Student: The site centers on a methionine on a target helix, with several binder side chains gathered around it. The target is an EscU/YscU/HrcU family switch protein from the type III secretion export apparatus of Enterobacterales.

Target sequence: MEYSTQELLDEPMKKVIRDSSAVIVNPTHVAIGIYFDPDNGIMPLVSLKCINDKALAVKAYAKKVGTPVVRYPELARKLYHKYHLFDVMIDQDLLNVMDILIWLKKIEIEGLLRDEMDYTCH

Starting minibinder, 65 residues: MSNYKNLEEAFEEIIRRAGDNIEEAKKLVIEFIEEFDREDGGLSEEQQETLYEWFLKFYEVRRRR

Predicted starting complex, target first:
């Protein structure tokens, strides 16, 4: 028995998901959005933080609209606990997020982008 | 050592020092990246190239406004 997870998302949240550069997930527990907009001088920041049923809804919607979903449980948990919404990435977290963004760009250029990518095997 | 600097603050400082002089900005960011690379653990070539590219975009936006 499954509930519709799309009903957990309002239009503002859907827009945030579409505009995010990536959604980093701990598969069923945590979803962290990363927004990066260098053309407007914006460094990587946390665009959304969701847990449990809402995290599942975010992941499903991201896959539907083509926002990259990246499985990286350890980073997802760290970002969830360390950052508030709209906090800019600092320290090692910035380097880890930068590596994810570089990796996603390579995958996209090579035409290997999937609904969900697993960084833990990288 | 694993104390990473706030990158945005570093870029803003470089932009303040360089002003409208793009060649000075490029010189300063390269020096910053080299210093960053020498610190704890170093930077991969991809990280260095990415930082340079991020800086150039940041400089274009922040220099204009």
């Amino acid at each position: 028995m499954e509930y519709s997870t799309q009903e957990l998302l309002d239009e503002p949240m859907k827009k945030v998901i579409r505009d995010s550069s990536a959604v980093i997930v701990n598969p069923t527990h945590v979803a962290i959005g990363i927004y990066f907009d260098p053309d407007n001088g914006i460094m990587p920041l946390v665009s959304l933080k969701c847990i449990n049923d809402k995290a599942l809804a975010v992941k499903a919607y991201a896959k539907k609209v083509g926002t990259p979903v990246v499985r990286y449980p350890e980073l997802a948990r760290k970002l969830y606990h360390k950052y508030h919404l709209f906090d800019v990435m600092i320290d090692q977290d910035l380097l880890n997020v930068m590596d994810i963004l570089i990796w996603l760009k390579k995958i996209e250029i090579e035409g290997l982008l999937r609904d969900e990518m697993d960084y833990t095997c990288h | 050592m694993s104390n990473y600097k706030n990158l945005e603050e570093a870029f803003e400082e470089i932009i303040r020092r360089a002003g409208d002089n793009i060649e000075e900005a490029k010189k300063l960011v390269i020096e910053f990246i080299e210093e960053f690379d020498r610190e704890d653990g170093g930077l991969s070539e991809e990280q260095q190239e990415t930082l340079y590219e991020w800086f150039l975009k940041f400089y274009e936006v922040r220099r204009r406004r």

Tutor: That is target M98, met by binder Q47, T50, L51 and W54. The structures here are models, so every effect on binding is a prediction, not a measurement. Each trial is compared with the template, the best design so far.

Student: The first trial changes Q to Y at position 47 and L to F at position 51. Both original residues, on binder helix 3, rest against target M98, and Q47 hydrogen-bonds to target D99. Is the pair a help or a liability?

Tutor: A large predicted liability, with no dependable bound arrangement. Two aromatic rings may crowd M98, though neither mutation can be blamed alone.

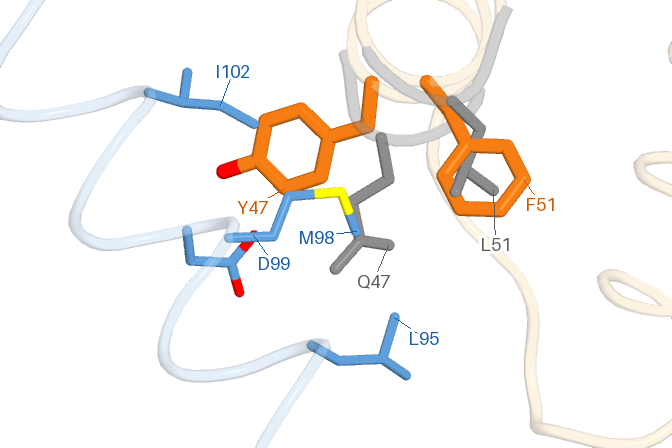
Q to Y at position 47 and L to F at position 51, overlaid on the template's pose near target L95, M98, D99 and I102, with old side chains gray, new ones orange and target residues blue. Here and below, any dashes link polar atoms that lie close in one sampled model; the text goes by what most predictions agree on, which may be fewer bonds.

Student: Next is E to Q at position 8, on helix 1, where E8 grazes target M43 and V88. Does it bind more tightly or more loosely?

Tutor: Neither; predicted binding is about the same. Q8 grazes the same residues, so the charge seems to matter little. The template stays.

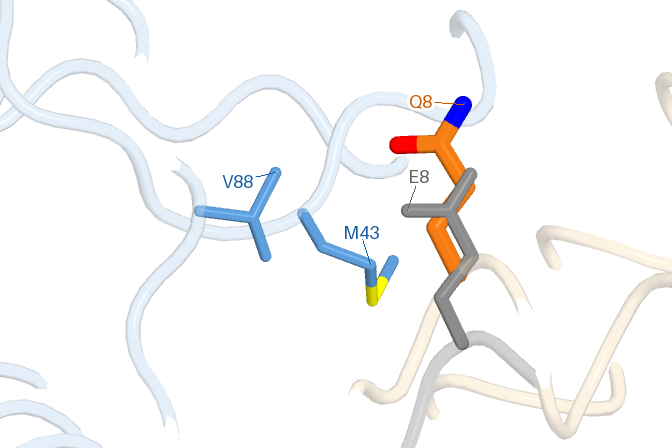
E to Q at position 8, beside target M43 and V88.

Student: Take L to A at position 51 with F to Y at position 58. L51 contacts target M98, and F58, further along helix 3, contacts target G41 and M43. Weaker or stronger?

Tutor: Much weaker, most likely; the model cannot place the binder reliably. Alanine may leave a gap beside M98, or the added hydroxyl may fit poorly. This trial cannot separate them.

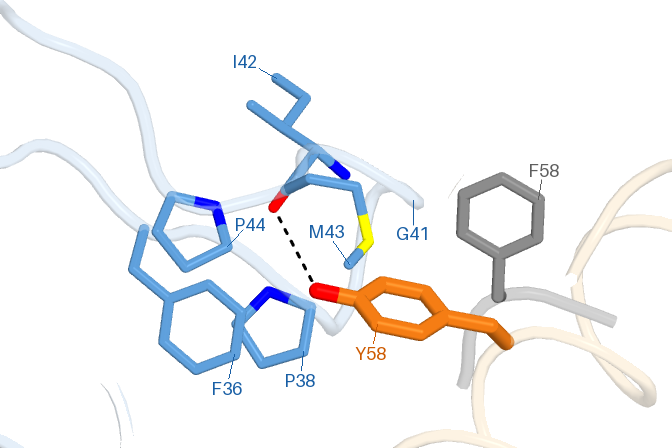
F to Y at position 58, near target F36, P38, G41, M43 and P44.

Student: E13, on helix 1, has no stable contact with the target. Which describes E to D at position 13, a stronger binder or a weaker one?

Tutor: A far stronger one in the prediction, and it becomes the template. D13 makes no stable contact either. Elsewhere, binder N6 meets target V88, binder E8 hydrogen-bonds to the target M43 backbone, and binder E46 reaches target I102, while binder Y4 leaves target D91. The binder may settle differently, but the contacts do not explain how.

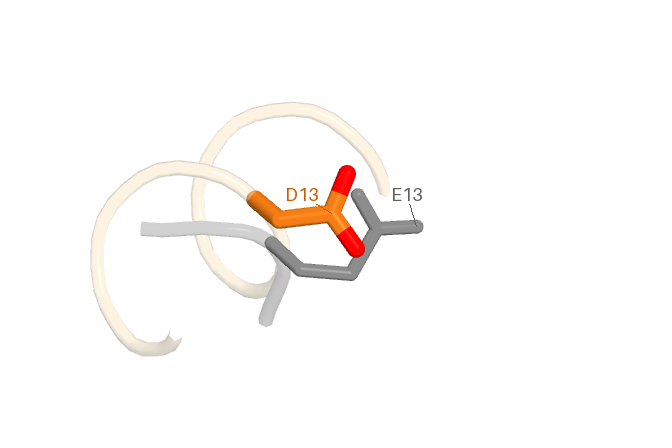
E to D at position 13, with no target residue near enough to draw.

Student: Tell me whether L to M at position 51, replacing the leucine against target M98, leaves binding better or worse.

Tutor: Worse, as modeled, so L51 stays. M51 only brushes M98. Binder K5 and N6 shift toward target D91 and I90, and the new V88 contact and M43 hydrogen bond disappear. Leucine's compact, branched shape probably fills this spot better than a flexible chain.

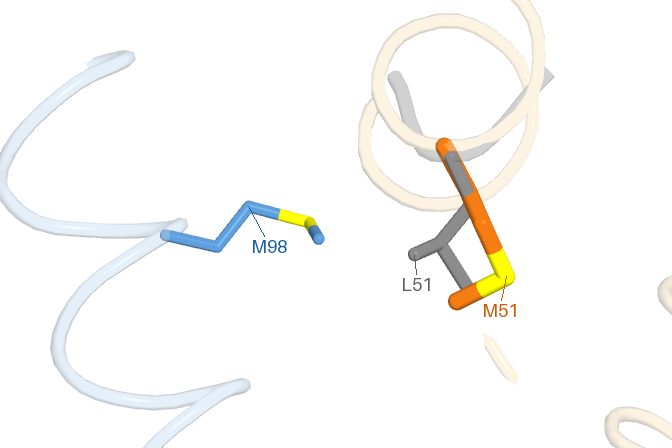
L to M at position 51, beside target M98.

Student: W54, on helix 3, lies against target F36, M43, P44 and M98. Does W to Y at position 54 improve binding, or is it a liability?

Tutor: It is a severe predicted liability, leaving no credible pose. Tryptophan's double ring spans both the target's loop and its helix, and the smaller tyrosine probably cannot cover that hydrophobic surface.

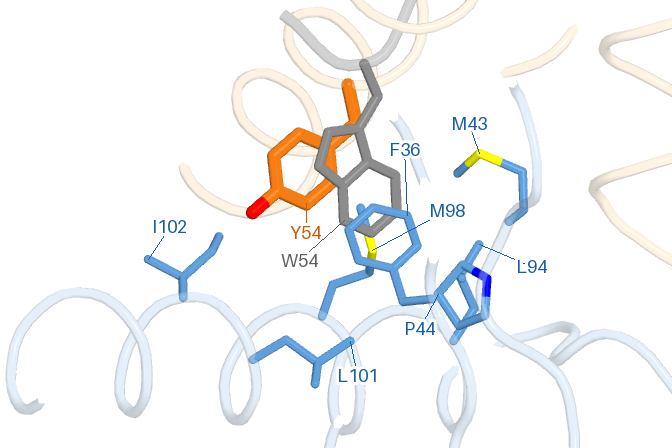
W to Y at position 54, among target F36, M43, P44, M98 and L101.

Student: Now E to L at position 8 and Q to L at position 47. E8 touches target M43 and bonds to its backbone; Q47 touches target M98 and bonds to target D99. Tighter or looser?

Tutor: Far looser, by prediction, with no trustworthy placement. Leucine side chains can make neither hydrogen bond, a plausible cause, though the two losses are not separated.

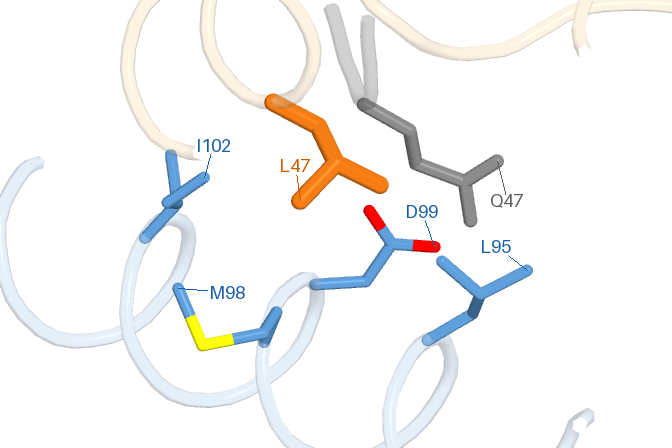
Q to L at position 47, near target L95, M98, D99 and I102.

Student: This trial pairs E to Q at position 8 with D to Q at position 40. E8 has its bond to target M43, while D40, on helix 2, only skims target Q92. Weaker or stronger?

Tutor: Stronger, most likely, and both mutations enter the template. Q8 gives up the bond and only grazes the target loop. Q40 lies against target D91 and L95 and hydrogen-bonds to the target Q92 backbone, while binder F36 gains target D91 and L94. A longer, uncharged side chain should suit the acidic D91 neighborhood. Since Q8 alone is neutral on the earlier template, Q40 is the likelier contributor, but it is not isolated.

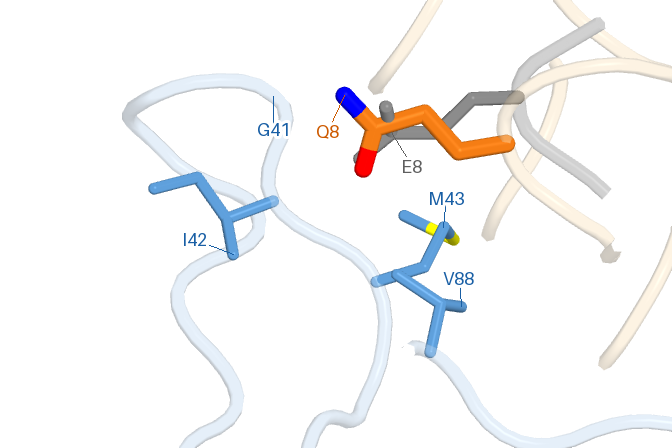
E to Q at position 8, near target G41, I42, M43 and V88.

Student: Consider S to L at position 2, in the opening loop, and E to A at position 35, on helix 2. Neither original residue holds a target contact. A stronger binder or a weaker one?

Tutor: A stronger one, as computed, so both are carried forward. Neither new residue holds a contact either, so the interface does not explain the gain. Alanine may favor the helix, but that is conjecture.

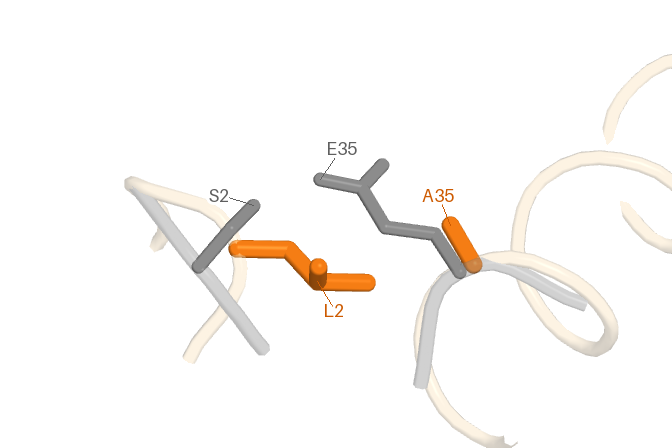
S to L at position 2 and E to A at position 35, with no target residue within drawing range.

Student: E46, on helix 3, touches target I102 and forms a salt bridge with target K106. Tell me whether E to K at position 46 is better or worse.

Tutor: Far worse in the prediction, and no reliable complex emerges. Reversing the charge probably turns attraction to K106 into repulsion.

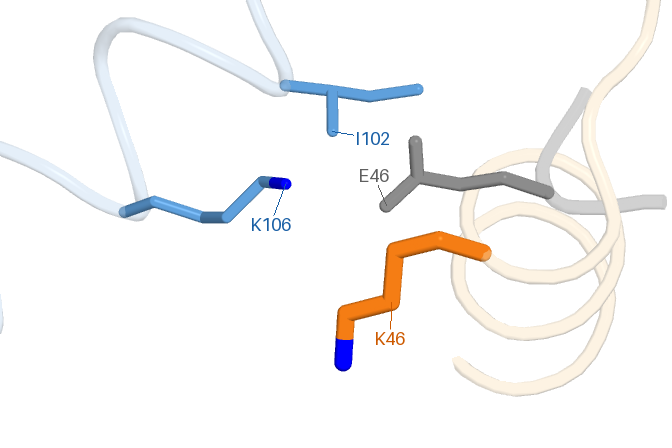
E to K at position 46, near target I102 and K106.

Student: I30, on helix 2, makes no lasting target contact. Does I to L at position 30 help or hurt?

Tutor: Neither; it is predicted to be neutral. L30 also stays off the target, and the similar side chain presumably serves the fold equally well. The template keeps I30.

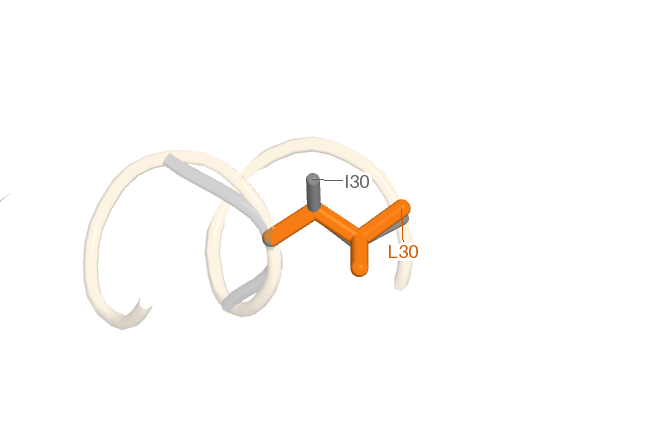
I to L at position 30, with no target residue close enough to show.

Student: Next come F to Y at position 36 and Q to N at position 40. Binder F36 covers target D91, L94 and L95; Q40 touches target D91 and L95 and bonds to target Q92. Tighter or looser?

Tutor: Much looser, the models suggest. Y36 hydrogen-bonds to the D91 backbone but loses the packing, and binder N40 has no stable contact. One new bond apparently cannot replace that coverage, though the blame cannot be divided.

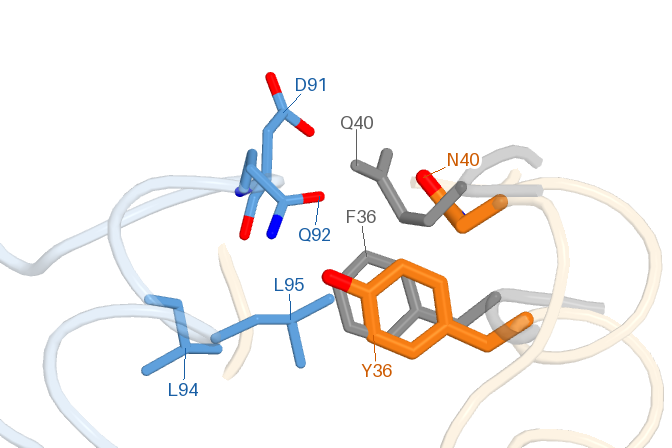
F to Y at position 36 and Q to N at position 40, near target D91, Q92, L94 and L95.

Student: And with the same two residues facing target D91 and L95, would F to M at position 36 and Q to E at position 40 be weaker or stronger?

Tutor: Weaker, most likely. M36 holds no contact. E40 keeps L95 but loses the Q92 bond and puts negative charge beside D91. Lost packing and repulsion could both contribute.

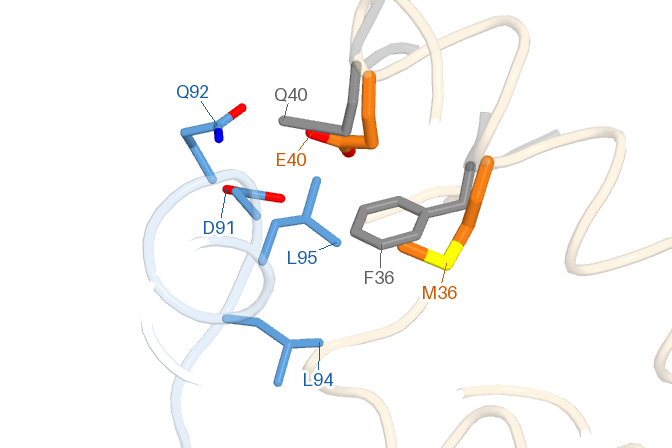
F to M at position 36 and Q to E at position 40, near target D91, Q92, L94 and L95.

Student: Take N to D at position 21, a loop residue without stable target contacts, and V to A at position 61, where helix 3 touches target D39 and N40. A stronger binder or a weaker one?

Tutor: Neither; predicted binding is equivalent, and the template stands. D21 stays off the target, and A61 keeps only N40. Binder K57 loses its packing on target D39, while binder R64 bonds to that residue's backbone. This edge seems adaptable.

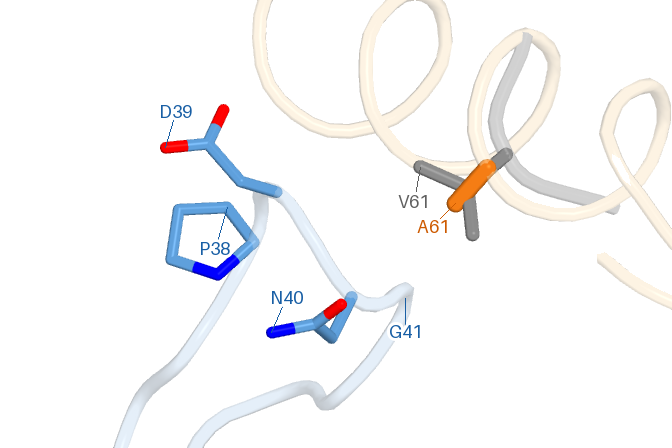
V to A at position 61, near target P38, D39, N40 and G41.

Student: Tell me whether F to I at position 36 alone, replacing the ring over target D91, L94 and L95, is better or worse.

Tutor: Far worse, as modeled. I36 makes no stable contact. Being hydrophobic is apparently not enough; phenylalanine's reach and flat face seem to matter.

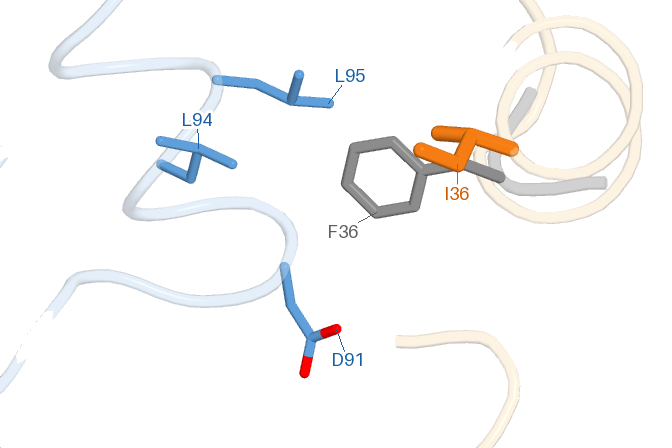
F to I at position 36, near target D91, L94 and L95.

Student: What about F to M at position 36, over those same three residues, with F to Y at position 58, which now touches just target G41? Improvement or liability?

Tutor: A predicted liability. M36 retains only target L95, while Y58 touches target G41 and M43. Lost coverage at 36 is the likelier cause, though unproven. Since Y58 permits a bound pose here, A51 looks more suspect in their earlier pairing.

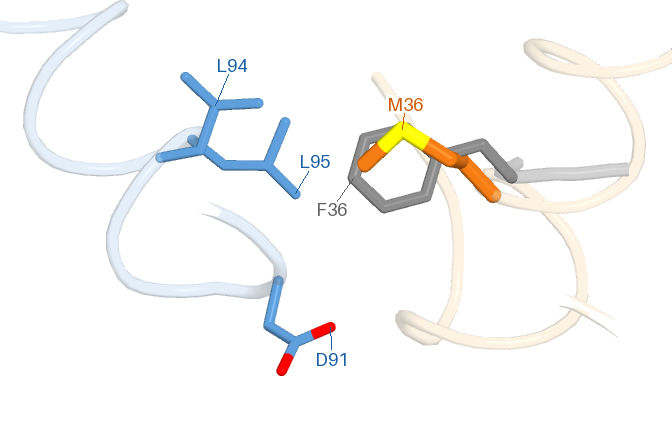
F to M at position 36, beside target D91, L94 and L95.

Student: Now E to V at position 46 and R to M at position 65. E46 pairs with target K106 and touches target I102; R65, the binder's terminal residue, brushes target N40. Tighter or looser?

Tutor: Looser, by prediction. V46 loses the salt bridge and scarcely reaches I102, and M65 holds no contact. The missing charge pair is the probable cause, consistent with the lysine result, though both mutations could contribute.

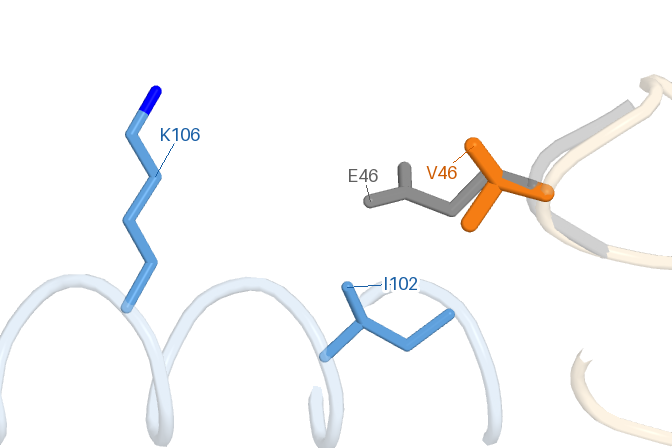
E to V at position 46, near target I102 and K106.

Student: Which design comes out best overall?

Tutor: The template from the ninth trial, carrying L2, Q8, D13, A35 and Q40. It is predicted to bind far better than the start, with a confidently modeled interface.

Final sequence: MLNYKNLQEAFEDIIRRAGDNIEEAKKLVIEFIEAFDREQGGLSEEQQETLYEWFLKFYEVRRRR

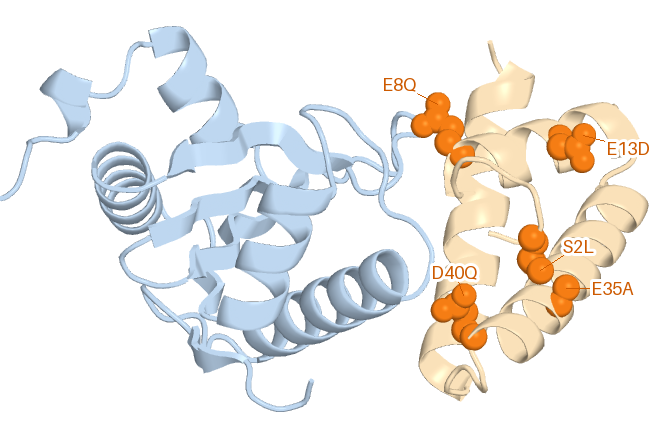
The final complex, with the target pale blue, the binder pale orange and side chains that differ from the start as orange spheres.

Student: So what does this target want from a binder?

Tutor: The predictions favor a closely fitted hydrophobic center: tryptophan at 54 across target F36, M43, P44, M98 and L101, leucine at 51 against target M98, and phenylalanine at 36 over target L94 and L95. Binder L7, L43 and T50 add packing but are untested.

Around that center, they favor glutamate at 46 for target K106 and, on evidence from paired mutations, glutamine at 47 for target D99 and glutamine at 40 for the target Q92 backbone. Positions 21, 30 and 61 appear tolerant of the changes tried. D13 and the L2 and A35 pair are favored without direct contacts, so positions off the interface deserve attention too.

They argue against shrinking or reshaping the central side chains, giving up the hydrogen-bonding group at 47, putting a short or acidic residue at 40, and placing positive charge opposite target K106.